The target is the Tol-pal system protein YbgF from Hyphomicrobiales, possibly a single domain of it.

Target sequence: MGPQVAALPSSGAPKDLFDLGSGQIQRQDYVAAEQTFRQFLTTYPSDRLVPEATYFLGESLFQRRDYKDAAENFLQVSTKYPNAPRAPEALLRLGQSLAALNEREAACATLGEVDRKYPRASSTVRQAVEREQKRAGC

Starting nanobody binder, numbered sequentially along the chain: QVQLVETGGGLVQPGGSLKLSCAASGSIASMDILGWYRQAPGKQRELVATMIGDISISSEDSVKGRFTISRDNAKNTVYLQMNSLKPEDTAVYYCNALIFGYDYRRYWGQGTQVTVSS

Modelled complex:
């Protein structure tokens, strides 16, 4: 490998690394985003952005159809960071990941929990829950 | 290798209660989903309660409000509290555990019989 993974931020600032990963998500470079957010979580495991980084790692994995690893990350958001801003989206994505893994009953249980646990979730999230429940045959 | 062993089944009268236990040979704290399934004669196995992380869910409408899953990580045991039992609850009950990630693994117990009869 060339200079000390100089392709990744050498600043050490958590926000700079997080913003790199966010940009990779925005251009749909999910392979790079996964690597960047894994580095963030390893390098800055106590940073304030850890809940968002965990969510975006899950999203990167989800978009790459790695539903087993996506589910693991979305579950961590739901259990360790239940009050984080993206916690409702993480629980929705966990249900979607379980459905993709052919865990229909667990997927249906998870999707049903979104509205109960997050009654003030956005209308976008609530509509997605309904759509995913129909798709899974709940 | 994790082994799951269910106990606490038996014969109970309608309206009665039972508490099933599932002892694990490995740490249940590392399990991402814990569940109880049942299979009645001539029917397919169905999920009756699940714990997804720390979230406890009764997933079957007919058992909603009557069955509660819980766990005690210190005793490495999963429980199913069953109240207001009905004859249609008669089945073999199975404990299940699932680990996510690269080492995606599912474990089943051998089951315990619950019979609800006068």
């Amino acid at each position: 490998m060339g200079p000390q993974v100089a392709a990744l931020p050498s600043s050490g600032a958590p926000k700079d690394l997080f913003d790199l990963g966010s940009g990779q998500i925005q251009r749909q470079d999910y392979v790079a985003a996964e690597q960047t957010f894994r580095q963030f979580l390893t390098t800055y495991p106590s940073d304030r952005l850890v809940p968002e980084a965990t969510y975006f790692l899950g999203e990167s994995l989800f978009q790459r159809r790695d539903y087993k690893d996506a589910a693991e990350n979305f579950l961590q958001v739901s259990t360790k960071y239940p009050n984080a801003p993206r916690a409702p989206e993480a629980l929705l994505r966990l249900g979607q990941s379980l459905a993709a893994l052919n865990e229909r009953e667990a997927a249906c249980a998870t999707l049903g929990e979104v509205d109960r646990k997050y009654p003030r979730a956005s209308s976008t999230v609530r509509q997605a829950v309904e759509r995913e429940q129909k798709r899974a045959g709940c | 290798q994790v082994q799951l062993v269910e106990t606490g089944g038996g014969l109970v009268q309608p309206g009665g209660s039972l508490k099933l236990s599932c002892a694990a040979s490995g740490s249940i704290a590392s399990m991402d989903i814990l569940g109880w399934y049942r299979q009645a004669p001539g029917k397919q196995r169905e999920l009756v309660a699940t714990m997804i992380g720390d979230i406890s869910i009764s997933s079957e409408d007919s058992v909603k409000g009557r069955f509660t899953i819980s766990r005690d990580n210190a005793k490495n045991t999963v429980y199913l509290q069953m109240n207001s039992l009905k004859p249609e609850d008669t089945a073999v009950y199975y404990c299940n555990a699932l680990i996510f990630g690269y080492d995606y693994r599912r474990y089943w117990g051998q089951g315990t019989q619950v019979t609800v009869s006068s």

Every structure and outcome here comes from a computer prediction, with nothing measured in a lab.

## Trial 1

Is predicted binding impaired by D32I in the starting design?

Result: No, it's preserved. The binder's Asp32, in CDR1, rests against the target's Leu75, while isoleucine only grazes it. A hydrophobic side chain might seem a better partner for leucine, but it makes no closer contact here. The starting design remains the template, the best design so far, on which each trial builds.

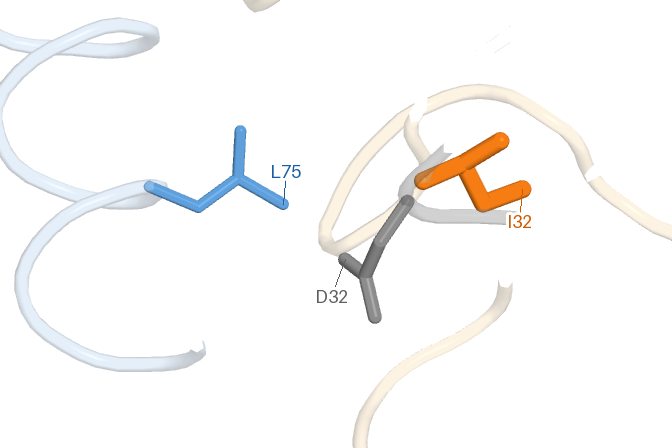
D32I beside the target's Leu75, with the old side chain in gray, the new one in orange and target residues in blue. Throughout, dashed lines are the polar contacts of just the one model drawn; the text counts only contacts that most of the models share.

## Trial 2

Does I33L/G53R/D54T/Y104H reduce predicted binding to the target?

Result: Yes, it reduces it sharply. In the template, Ile33 packs against the target's Leu98, and CDR2 residues Gly53 and Asp54 skim the target's Thr79. Tyr104, in CDR3, lies against the target's Lys68 and Leu101 and hydrogen bonds to its Glu103. The variant has no reliable pose, so no single edit can be blamed, and all four are dropped.

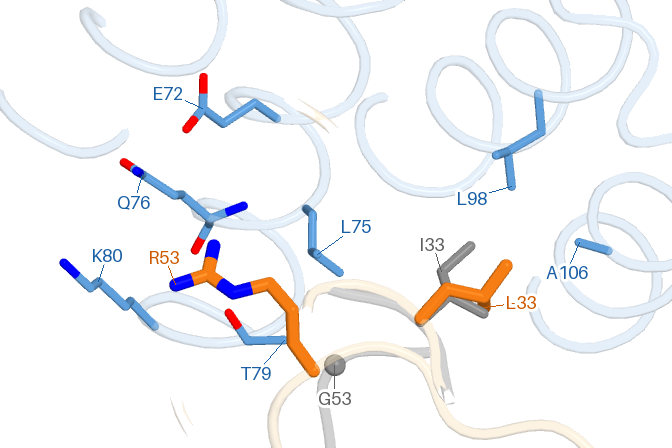
G53R and I33L near the target's Leu75, Thr79 and Leu98, with the variant laid onto the template's pose.

## Trial 3

Is D32Y/S59F/Y102L/Y104E likely to be harmful to binding?

Result: Yes, it's predicted to be very harmful. The model cannot place this variant with confidence. The binder's Ser59 and Tyr102 have little or no target contact to lose, and its Asp32 has already tolerated one replacement. Y104E is a plausible suspect, since it removes an aromatic ring and could put a negative charge beside the target's Glu103. The template stays.

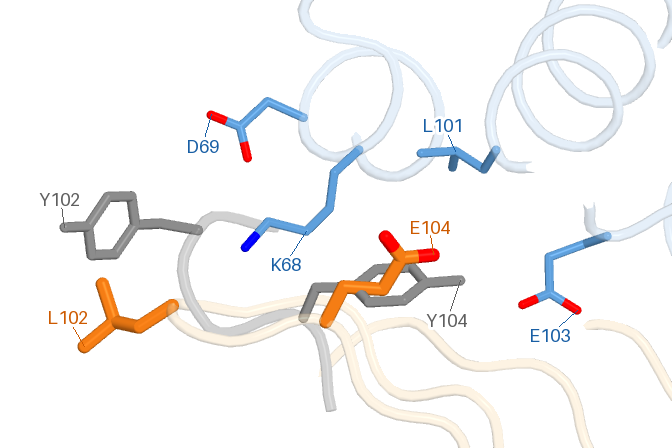
Y104E and Y102L with the target's Lys68, Asp69, Leu101 and Glu103.

## Trial 4

Does F100L improve predicted binding to the target?

Result: Yes, greatly. Phe100, in the binder's CDR3, packs against the target's helical residues Ala71, Glu72, Leu75, Leu94 and Leu98. Leucine keeps Ala71, Glu72 and Leu75 but gives up the deeper reach, while the binder's Ile55 gains contact with the target's Lys117. Perhaps the smaller, more flexible side chain lets the binder seat better. F100L joins the template.

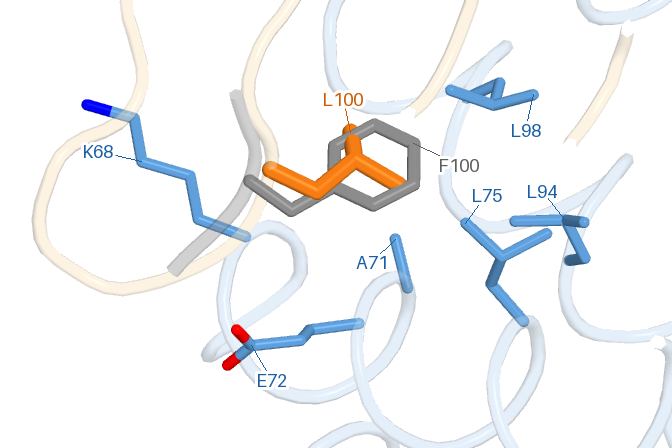
F100L among the target's Ala71, Glu72, Leu75, Leu94 and Leu98.

## Trial 5

Is predicted binding impaired by I55R/Y102M/Y104E/R106Y?

Result: Yes, severely. The binder shifts position. Its Ile55 packs against the target's Glu113 and Lys117, whereas arginine reaches the Thr79 backbone and Pro82, with its positive charge close to that of Lys117.

In CDR3, Met102 and Glu104 make no lasting contact, and the backbone hydrogen bonds to the target's Lys68 and Asp69 disappear. Tyr106 trades arginine's salt bridge with the target's Glu103 for contacts with Glu105 and Ala106. The loosened CDR3 may explain much of the loss. None of these edits is kept.

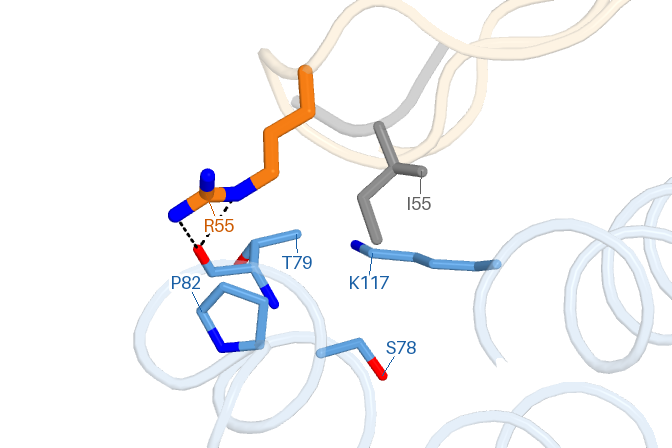
I55R near the target's Thr79, Pro82 and Lys117, with the old binder laid onto the new pose.

## Trial 6

Does T50S reduce predicted binding to the target?

Result: Yes, it reduces it. Threonine and serine at this CDR2 position both just brush the target's Ala109, though the binder's Ile55 loses the target's Lys117. The local contacts don't explain the drop; threonine's methyl group may help support the loop. The template keeps Thr50.

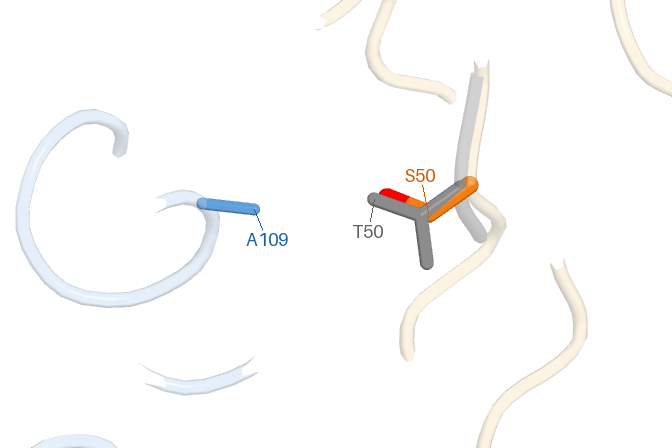
T50S beside the target's Ala109.

## Trial 7

Is I57F/L98K/Y102D/R106S likely to be harmful to binding?

Result: Yes, a large loss is predicted. The binder's Ile57, in CDR2, covers the target's Ala109 and Glu113, but phenylalanine keeps only Ala109. In CDR3, Lys98 forms a salt bridge with the target's Glu103 as Ser106 gives one up. The binder's Asp102 lands near the target's Asp66 and Asp69, and its Tyr104 slips off the target's Leu101. Charge repulsion and lost packing may both contribute. The template is unchanged.

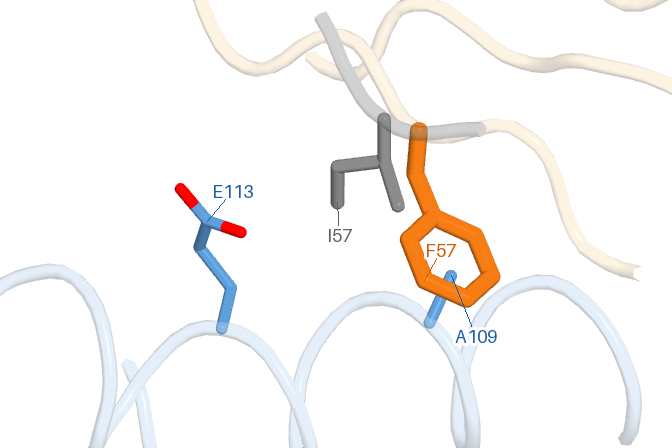
I57F with the target's Ala109 and Glu113.

## Trial 8

Does I52Q improve predicted binding to the target?

Result: No, it's roughly neutral. The template's Ile52, in CDR2, makes only light contact with the target's Leu75, Leu94, Ala106 and Thr110. Glutamine hydrogen bonds to Thr110, while the binder's Asp32 ends up near the target's similarly charged Glu72. The new bond may merely repay the cost of taking a polar group out of water. The edit is not retained.

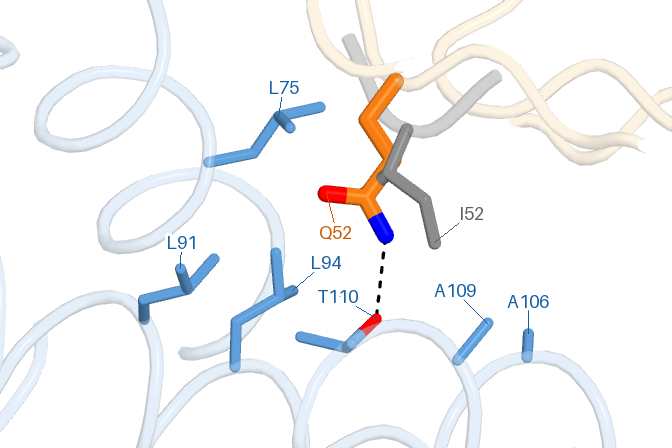
I52Q near the target's Leu75, Leu94, Ala106 and Thr110.

## Trial 9

Is predicted binding impaired by L98I?

Result: Not at all; it's enhanced. Leucine and isoleucine at this CDR3 position both pack against the target's Glu103, and the binder's framework residue Tyr37 now meets the target's Glu105. Isoleucine branches nearer the backbone, which may steady the base of the loop and help the framework approach. L98I enters the template.

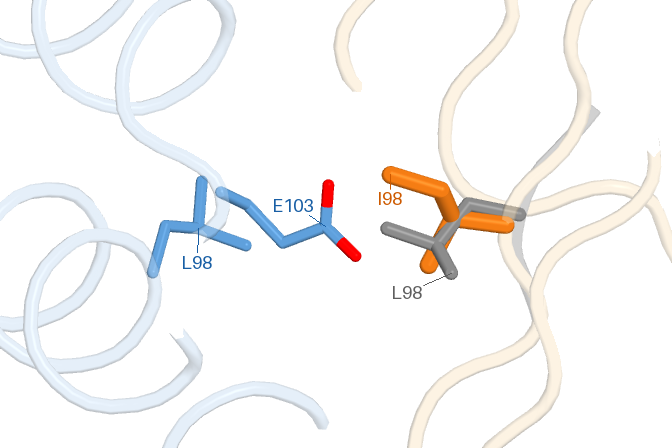
L98I with the target's Leu98 and Glu103.

## Trial 10

Does I52L reduce predicted binding to the target?

Result: No, binding is expected to hold. Leucine sits more firmly against the target's Thr110 than isoleucine does, and the binder's Ile55 picks up the target's Ser78 and Thr79. These extra contacts bring no clear benefit, so the template keeps Ile52.

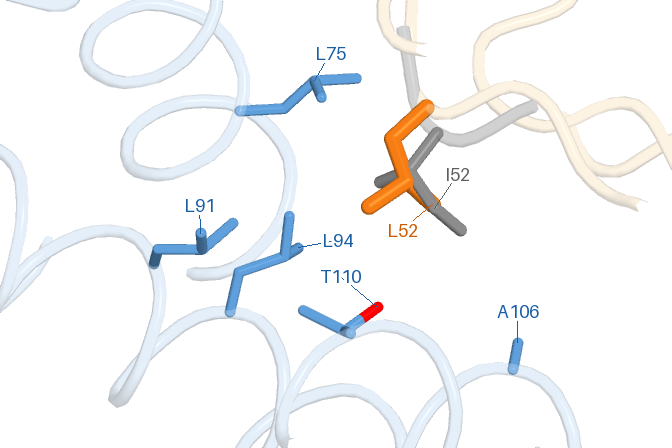
I52L near the target's Leu75, Leu94, Ala106 and Thr110.

## Trial 11

Is I52Q/D54L/L100V/Y104W likely to be harmful to binding?

Result: Yes, likely very harmful. No dependable pose emerges. I52Q was neutral alone, and the binder's Asp54 hardly meets the target, which casts suspicion on CDR3. There, valine shortens the side chain facing the target's Ala71, Glu72 and Leu75, and tryptophan is bulkier than tyrosine and lacks its hydroxyl. The edits are discarded.

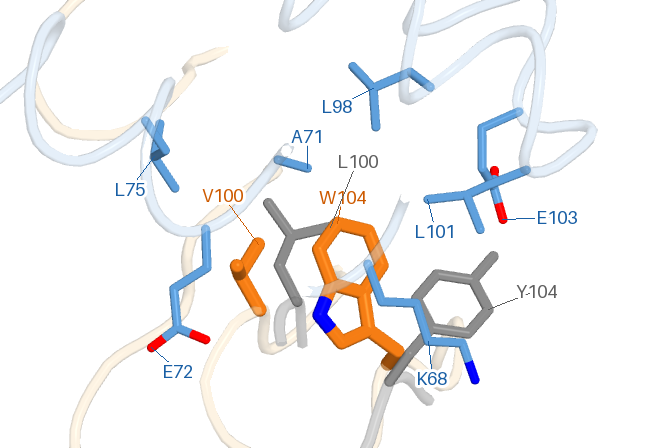
Y104W and L100V with the target's Lys68, Ala71, Glu72, Leu75, Leu101 and Glu103.

## Trial 12

Does I57R improve predicted binding to the target?

Result: No, it makes it much worse. Arginine could in principle pair with the target's Glu113, yet it finds no stable contact, and isoleucine's packing against Ala109 and Glu113 is gone. The binder's Ile55 and Tyr37 also lose the target's Glu113 and Glu105, respectively. This spot appears to need compact hydrophobic packing more than an opposite charge. Ile57 stays in the template.

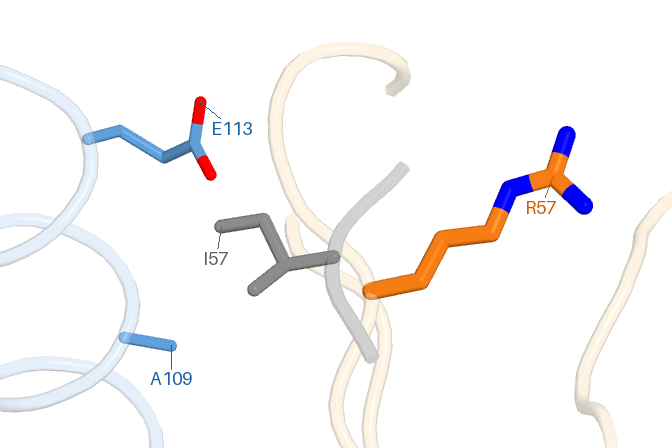
I57R beside the target's Ala109 and Glu113.

## Trial 13

Is predicted binding impaired by I57T/L100V/G101R/Y102F?

Result: Yes, heavily. The binder moves, and its Thr57 only skims the target's Glu113. Val100 keeps leucine's partners, but Arg101 and Phe102 lie by the target's Glu72, without the backbone hydrogen bonds that Gly101 and Tyr102 make to the target's Lys68 and Asp69. Weaker anchoring of both CDR2 and CDR3 is a plausible cause. The template stands.

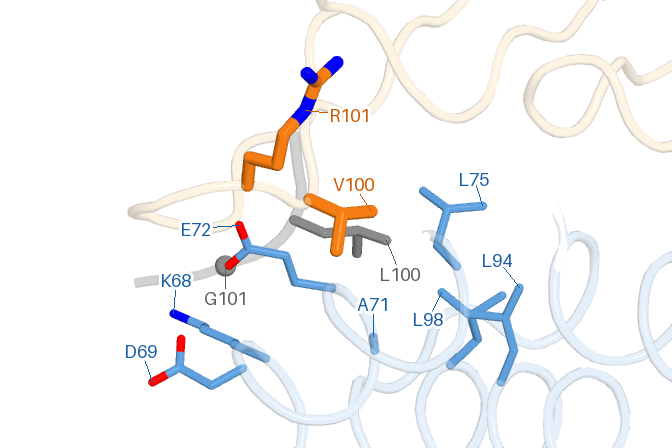
L100V and G101R near the target's Lys68, Asp69, Ala71, Glu72 and Leu75.

## Trial 14

Does R106S reduce predicted binding to the target?

Result: No, it stays about level. The binder's Arg106 forms a salt bridge with the target's Glu103, which serine scarcely reaches. The bridge seems dispensable, perhaps because water competes for both charges. With no gain, the template keeps arginine.

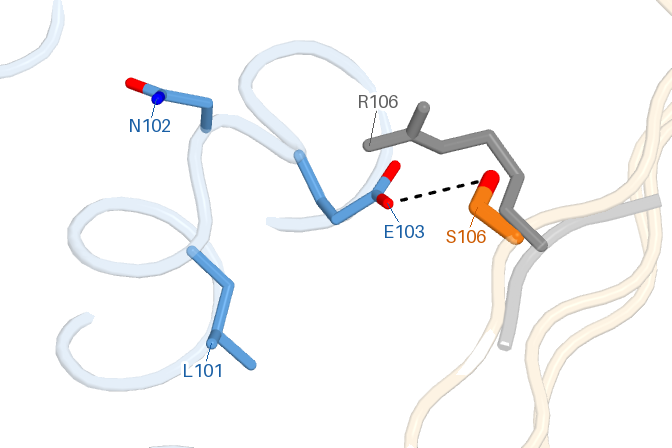
R106S near the target's Leu101, Asn102 and Glu103.

## Trial 15

Is I52L/S56I/Y102P/R106S likely to be harmful to binding?

Result: No, likely beneficial. The binder's Leu52 packs against the target's Thr110, and Ile56 brushes the target's Glu113, where serine had no regular contact. Pro102 packs against the target's Asp69 in place of a backbone hydrogen bond, and may stiffen CDR3. Ser106 now hydrogen bonds to the target's Glu103, and framework Arg45 gains a salt bridge with the target's Glu105.

I52L and R106S were each neutral alone, so the gain may come from S56I, Y102P or the combination. All four are carried forward.

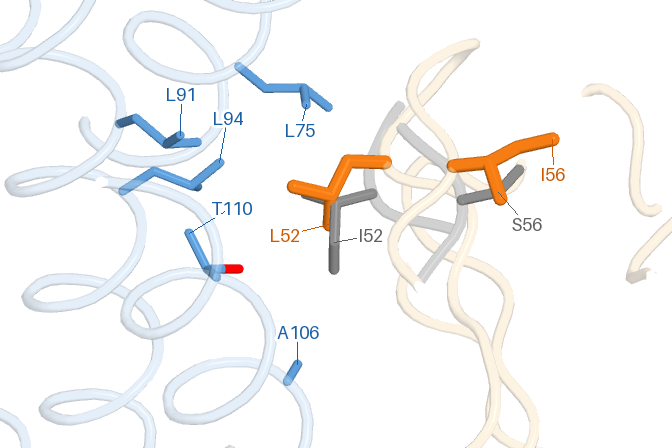
I52L and S56I, with the target's Leu75, Leu94, Ala106 and Thr110.

## What the predictions favor

The best design carries I52L/S56I/L98I/F100L/Y102P/R106S. It has a confidently modelled interface and is predicted to bind far better than the starting design.

Final sequence: QVQLVETGGGLVQPGGSLKLSCAASGSIASMDILGWYRQAPGKQRELVATMLGDIIISSEDSVKGRFTISRDNAKNTVYLQMNSLKPEDTAVYYCNAIILGPDYRSYWGQGTQVTVSS

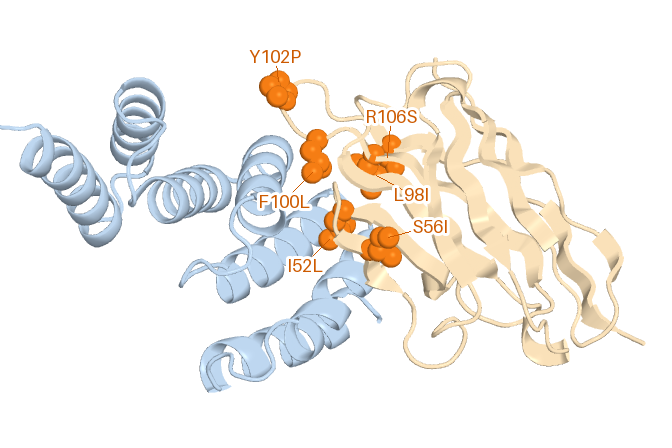
The final complex, with the target in pale blue, the binder in pale orange and the side chains that differ from the start as orange spheres.

In CDR3, the predictions favor leucine over phenylalanine at position 100, against the target's Ala71, Glu72 and Leu75, and isoleucine over leucine at 98, beside Glu103. The binder's Gly101 supplies a backbone hydrogen bond to the target's Lys68, and its Tyr104 combines packing with a hydrogen bond to the target's Glu103. Every variant lacking Tyr104 fares much worse, although each also carries other edits.

In CDR2, the predictions favor Thr50 and a compact hydrophobic Ile57 over the target's Ala109 and Glu113. The framework contributes too, with Tyr37, Arg45 and Trp108 gathered around the target's Glu105. Binder positions 32, 52 and 106 are more forgiving.

The edits to avoid are arginine at binder position 57, serine at 50 and, less certainly, acidic residues at 102 or 104 near the target's own acidic side chains. Overall, well-fitting aliphatic side chains appear to matter more here than added bulk or charge.